# Substitutions in a nanobody against a response regulator receiver domain

## The starting design

The starting design is a nanobody (VHH) modelled against a response regulator receiver domain-containing protein from Sphingobacteriaceae. All structures and outcomes here are computed, not measured in the lab.

Target sequence: MIKKILICDDDEGILDITGLLLESYGYQVTLEPDSSLLIPRIRSEKPDLLIIDIWMPILMGDEIVRILKKDEETAGIPVIMFSASRESKRIASEVGADDYIAKPFNIEDLTNKIRALE

Starting nanobody: EVQLVESGGGLVQPGGSLRLSCAASGFTFSRSNMSWVRQAPGKGLEWIGRISILGFPLYNPSLESLVTISRDNSKNTLYLQMNSLRAEDTATYYCARIGKGYKGPYDYEGYDVWGQGTTVTVSS

Backbone model:
């Protein structure tokens, strides 16, 4: 059962609205706009799901997911990647993400993908 | 002064190989994500690939079998190895630094520093 969701995206507008919408569906949401803080935050928060943008300026989402999937303590956390880039599906598959969603998305598509990972 | 200077371009025969270099100065190269981008004559910009601060490359799928991007942080230098070159690879090749506000490889305004470019001509 997925309850605690951590979202990382450097676009604070997308972060805020996605967080509010997921909270309206009953999830507990933590927002992280700074990818360099993400791995320590995952380890302390122990979320049930990570939603992460690929293209960010410091640590990129594909790198973070590679790190998480190689670490036994975090490899079990489901990961949905999202981005507007046409490479997003291929990149998500290559790094071992559990699913991807293209921006812009509707909240129903996102919540359906979350439920499929439960 | 923040600067990127490409070198290694020139004339090469079809099927040949070429290694381009990009010398970086005026910023902490080891903390910067970098891209290679090219522009064929009369065409738009085409993203070749990116290499992260951790050294992990990602490539444009159409070019992935032809190119290898690497970096040497001790020399502040970014490299592009190109193999099996074809006439359509004739272009000006640029290195570029990924900046704040970067939205993805095709967001060329998200590259905050560009080199002058080095020209590669593939002709028999």
């Amino acid at each position: 059962m997925i309850k605690k969701i951590l979202i990382c995206d450097d676009d604070e507008g997308i972060l805020d609205i996605t967080g509010l919408l997921l909270e309206s569906y009953g999830y507990q949401v933590t927002l992280e706009p700074d990818s360099s803080l993400l791995i320590p935050r995952i380890r302390s928060e122990k979320p049930d799901l990570l939603i992460i943008d690929i293209w960010m300026p410091i640590l990129m989402g594909d790198e973070i997911v590679r790190i998480l999937k190689k670490d036994e303590e975090t490899a079990g956390i489901p990961v949905i990647m999202f981005s507007a880039s046409r490479e997003s599906k291929r990149i998500a598959s290559e790094v071992g993400a559990d699913d991807y969603i293209a921006k812009p998305f509707n909240i129903e598509d996102l919540t359906n993908k979350i439920r499929a990972l439960e | 002064e923040v600067q990127l200077v490409e070198s290694g371009g020139g004339l090469v025969q079809p099927g040949g190989s070429l290694r381009l270099s990009c010398a970086a100065s005026g910023f902490t190269f080891s903390r910067s994500n970098m891209s290679w981008v090219r522009q064929a004559p009369g065409k738009g910009l085409e993203w070749i690939g990116r290499i992260s601060i951790l050294g992990f490359p990602l490539y444009n799928p159409s070019l992935e079998s032809l190119v290898t991007i690497s970096r040497d942080n001790s020399k502040n230098t970014l490299y592009l190895q190109m193999n099996s070159l074809r006439a359509e690879d004739t272009a000006t090749y640029y290195c570029a630094r990924i900046g704040k506000g970067y939205k993805g490889p095709y967001d060329y305004e998200g590259y905050d520093v560009w080199g002058q470019g080095t020209t590669v001509t593939v002709s028999s």

Numbering runs sequentially along each chain, without an antibody scheme. Residues belong to the nanobody unless marked as the target's.

All three CDRs meet a largely hydrophobic target loop running from W55 to M60. In CDR1, N33 hydrogen-bonds to its backbone, while I98, Y102 and P105 of CDR3 cover its side chains. CDR2 also reaches the adjoining helix, where R50 forms a salt bridge with target D62 and S52 hydrogen-bonds to target E63. Nearby, Y106 hydrogen-bonds to target R86 and E87.

## I98M

The CDR3 mutant I98M underperforms the starting design in silico. I98 rests against target M60, and with methionine the complex cannot be placed reliably. A more flexible side chain may support that contact less well.

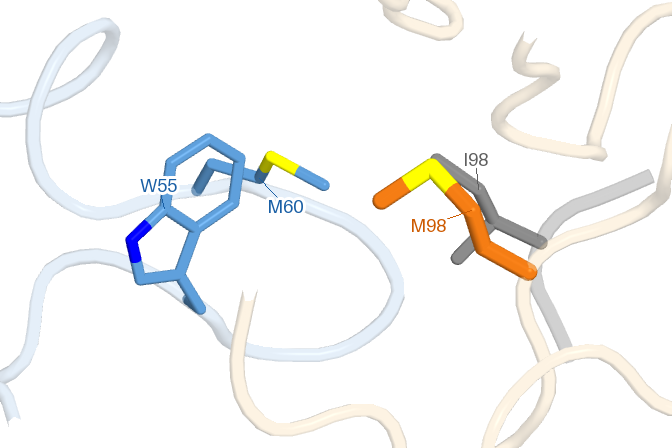
I98M beside target W55 and M60, with the old side chain gray, the new one orange and target residues blue. Only one of the repeated predictions is pictured each time, with dashes for its possible hydrogen bonds; the text follows the consensus of the predictions, so the two can differ.

## N33P/Y59K

N33P/Y59K is predicted to be deleterious. N33 hydrogen-bonds to the backbone of target P57 and I58, while the backbone of Y59, in CDR2, bonds to target R90. Proline lacks asparagine's hydrogen-bonding side chain, a plausible cost, but the mutant's placement is uncertain and either substitution could be responsible.

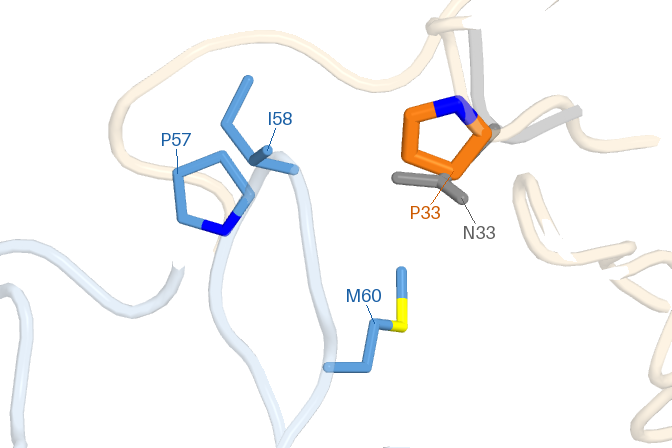
N33P with target P57, I58 and M60.

## K103I

For K103I, in CDR3, the predicted effect is negative. K103 only grazes target D11 and W55, and the mutant yields no dependable complex. Such faint contacts explain little, although a positive charge may be useful near the aspartate.

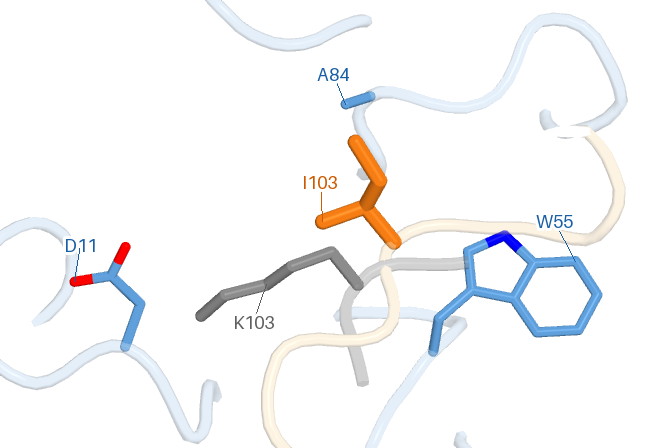
K103I near target D11, W55 and A84.

## L58T/Y106F

Combining L58T in CDR2 with Y106F in CDR3 underperforms in silico. L58 lies against target W55 and I91, and Y106 hydrogen-bonds to target R86 and E87. Threonine offers less hydrophobic surface and phenylalanine has no hydroxyl, so either might explain why no convincing arrangement emerges.

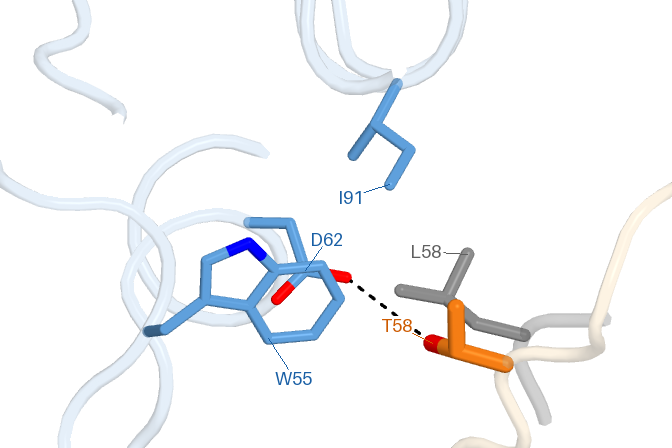
L58T with target W55, D62 and I91.

## S52I

S52I, in CDR2, is predicted to be deleterious, so the starting design remains the best so far. Serine hydrogen-bonds to target E63. Isoleucine's side chain cannot, and its bulk may crowd the glutamate, though the mutant's geometry is too uncertain to tell.

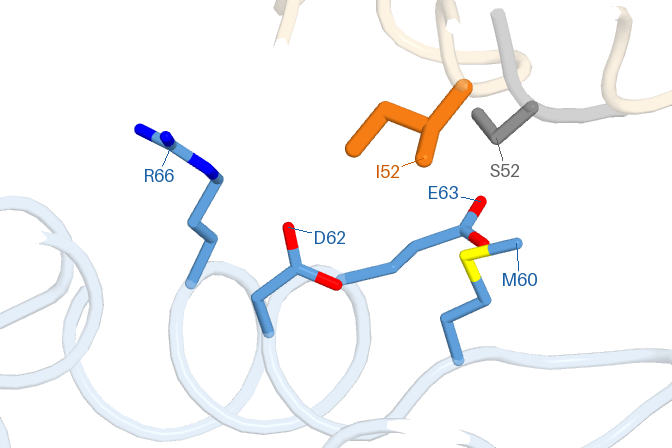
S52I among target M60, D62, E63 and R66.

## S52G

S52G outperforms the starting design in silico by a wide margin and is carried forward. Glycine gives up serine's hydrogen bond and hardly contacts target E63. Instead, the backbones of I53 and L54 now bond to that glutamate, and L54 gains packing against target I67.

Removing the side chain probably lets the loop close around the carboxylate, which backbone NH groups suit well. A need for space would also account for S52I.

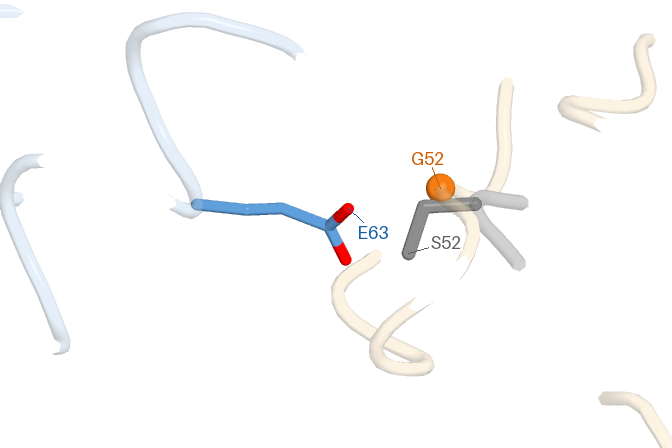
S52G beside target E63.

## I98L/Y102V

Added to S52G, the CDR3 pair I98L/Y102V has a positive predicted effect and is kept. I98 contacts target M60, whereas L98 meets target W55. Y102 touches both, and the smaller valine retains only the tryptophan.

R50 also gains packing on target W55 as L58 leaves it, and P61 and Y106 lose packing on target E87. The benefit may come from a better fit around the broad indole ring, but neither substitution can be credited alone.

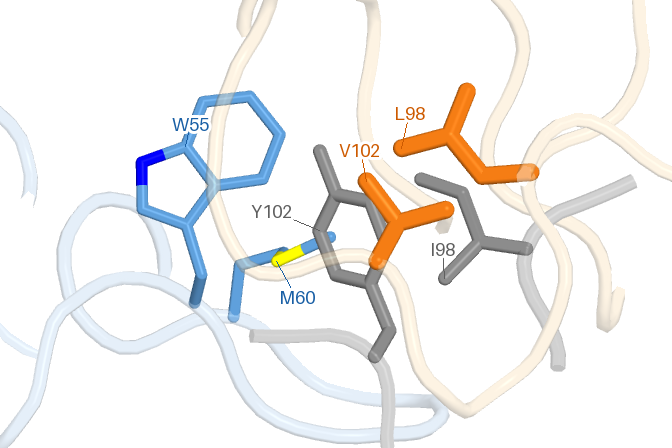
I98L/Y102V with target W55 and M60.

## N33Y/K100I

N33Y/K100I is predicted to be strongly deleterious relative to S52G/I98L/Y102V. Y33 trades asparagine's bond to the target I58 backbone for bonds to target E63 and the target M60 backbone, and packs more widely. In CDR3, K100 leans on target P57, which isoleucine scarcely reaches.

Meanwhile, I53 loses contact with target I58, and V102 with target W55. The tyrosine may make its contacts at its neighbours' expense, though its effect is not isolated.

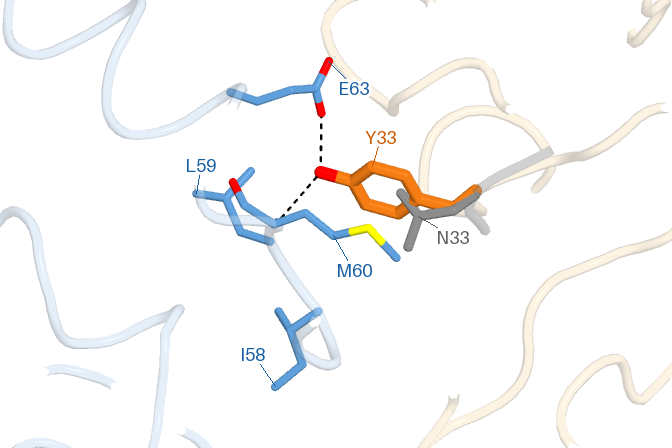
N33Y among target I58, L59, M60 and E63.

## K100V

K100V is predicted to be neutral and is not adopted. Valine sits against target P57 as lysine does, suggesting that this contact depends on nonpolar surface more than on charge.

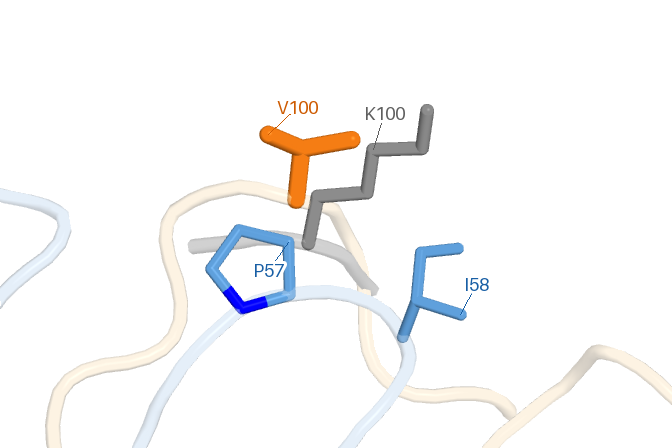
K100V beside target P57 and I58.

## G52N/L58Y

The predicted effect of G52N/L58Y, both in CDR2, is strongly negative. G52 leaves room beside target E63, and L58 now fits against target D62 and I91. Both replacements add bulk, so crowding is plausible, but there is no reliable mutant complex to confirm it.

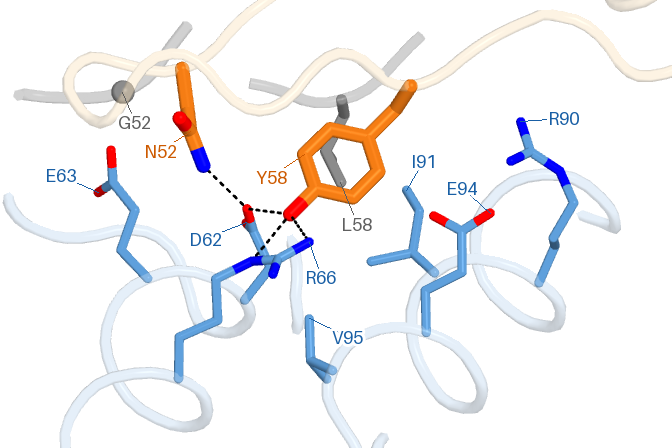
G52N/L58Y with target D62, E63, R66, R90, I91 and E94.

## N33M/F56H

N33M/F56H greatly underperforms the best design so far in silico. Methionine cannot reproduce the hydrogen bond from N33 to the target I58 backbone. In CDR2, F56 lies along target E63, R66 and I67, where the smaller, more polar histidine may fit poorly. Both explanations are tentative because the mutant's position is unresolved.

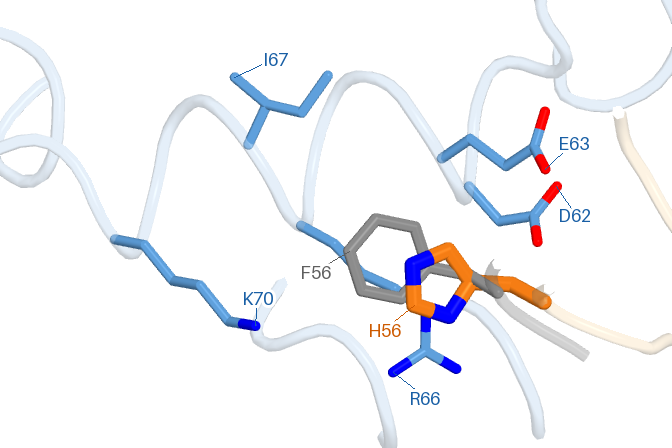
F56H near target D62, E63, R66, I67 and K70.

## L54P/F56Y

For the CDR2 mutant L54P/F56Y, the predicted effect is large and negative. Y56 preserves the ring's packing and adds a hydrogen bond to target K70, while P54 loses leucine's contact with target I67. Positions 53 through 56 all lose their backbone bonds to target E63, which instead pairs with R50 and the G52 backbone.

Proline has no backbone NH and restricts loop shape, making it the likelier cause, although it is not tested alone.

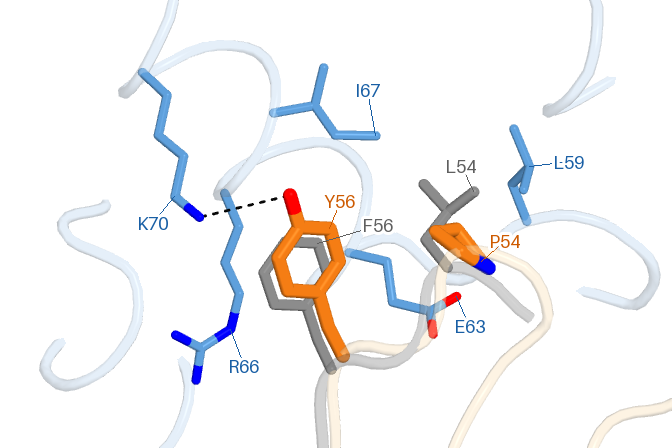
L54P/F56Y with target L59, E63, R66, I67 and K70.

## L58H/G104Y

L58H/G104Y is predicted to be highly deleterious. H58 keeps leucine's contact with target I91, hydrogen-bonds to target D62 and touches target W55. In CDR3, Y104 packs against that tryptophan, which glycine only skims.

K103 gains contacts along target W55 to P57, but packing is lost between N33 and target M60, R50 and target W55, and I53 and target I58. The new rings may displace more valuable contacts than they supply.

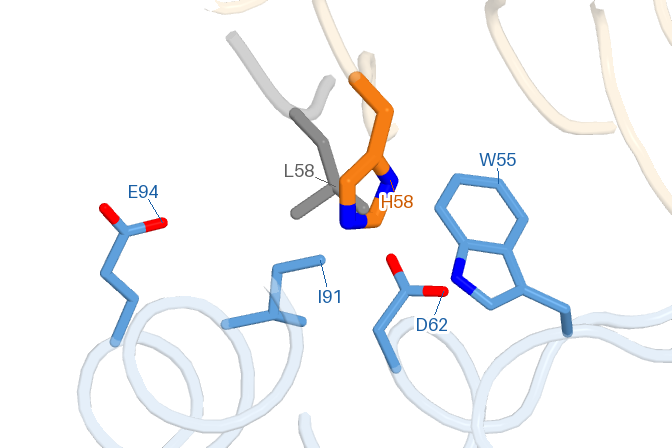
L58H among target W55, D62, I91 and E94.

## K100H/G104D

The CDR3 pair K100H/G104D is predicted to be beneficial and joins S52G/I98L/Y102V. H100 extends lysine's contact with target P57 to target I58, which R31 now also meets. D104, like glycine, makes little direct contact, though it lies near target W55, S85 and R86.

Its neighbour K103 gains a salt bridge to target D53 and packing on target W55. The pair may reposition CDR3, with aspartate's charge suiting the nearby arginine, but their contributions cannot be separated.

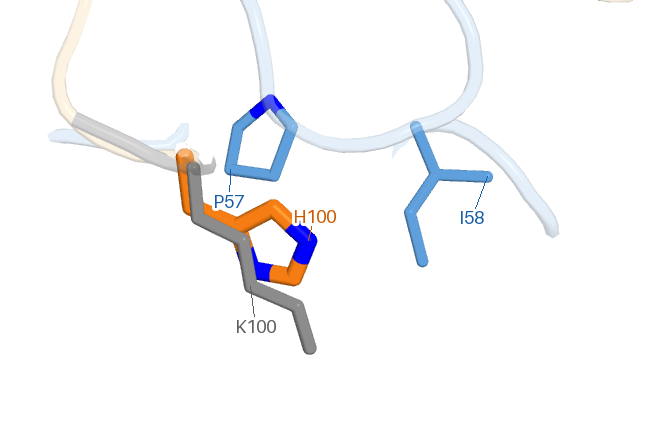
K100H beside target P57 and I58.

## R31S

On this updated design, R31S in CDR1 is predicted to be neutral and is left out. Arginine rests on target I58, whereas serine hardly reaches it, so that contact appears dispensable.

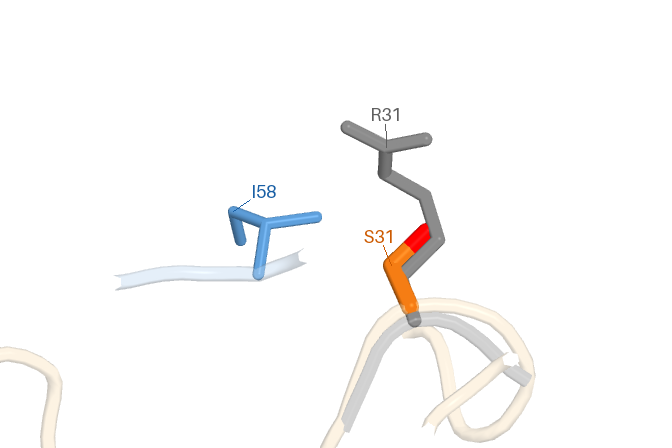
R31S beside target I58.

## V102P/D104K

V102P/D104K underperforms the best design so far in silico. Either residue at 102 only brushes target W55, while K104 replaces aspartate's light contacts with packing on target A84. W47 gains contact with target W55 as K103 loses it, and R31 and H100 part from target I58. Positive charge near target R86, or a stiffer backbone, could be shifting CDR3.

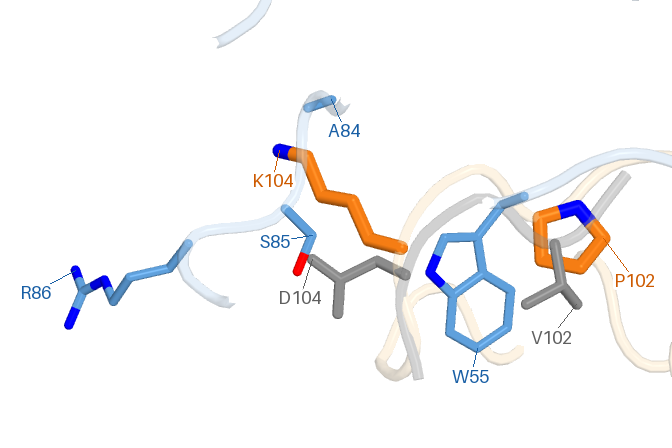
V102P/D104K with target W55, A84, S85 and R86.

## The resulting design

The best design overall is S52G/I98L/K100H/Y102V/G104D. It far outperforms the starting design in silico, and its interface is predicted with confidence.

Final nanobody: EVQLVESGGGLVQPGGSLRLSCAASGFTFSRSNMSWVRQAPGKGLEWIGRIGILGFPLYNPSLESLVTISRDNSKNTLYLQMNSLRAEDTATYYCARLGHGVKDPYDYEGYDVWGQGTTVTVSS

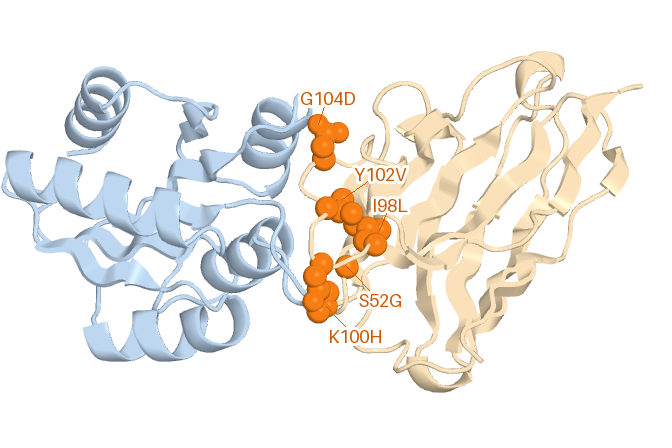
The whole final complex, with the target pale blue, the nanobody pale orange and substituted side chains as orange spheres.

## What this target wants from a binder

The predictions favor a CDR2 loop that holds target E63 through the backbone of residues 53 to 56, with glycine at 52. Hydrophobic I53, L54 and F56 cover the surrounding surface, L58 meets target I91, and positively charged R50 pairs with target D62.

Along the target's W55 to M60 loop, they favor a compact hydrogen-bonding residue at 33 and packing from L98, H100 and P105, with valine accompanying leucine at 102 and 98 respectively. K103 supplies positive charge to target D10 and D53, the preferred design has an acidic residue at 104, and Y106 hydrogen-bonds to target E87. Positions 31 and 100 tolerate some variation.

The predictions argue against bulk at 52, methionine at 98 and isoleucine at 103. With less certainty, because the substitutions come in pairs, they disfavor replacing N33, proline at 54 or 102, rings at 58, and tyrosine or lysine at 104. Throughout, a new contact has to be weighed against what neighbouring residues lose.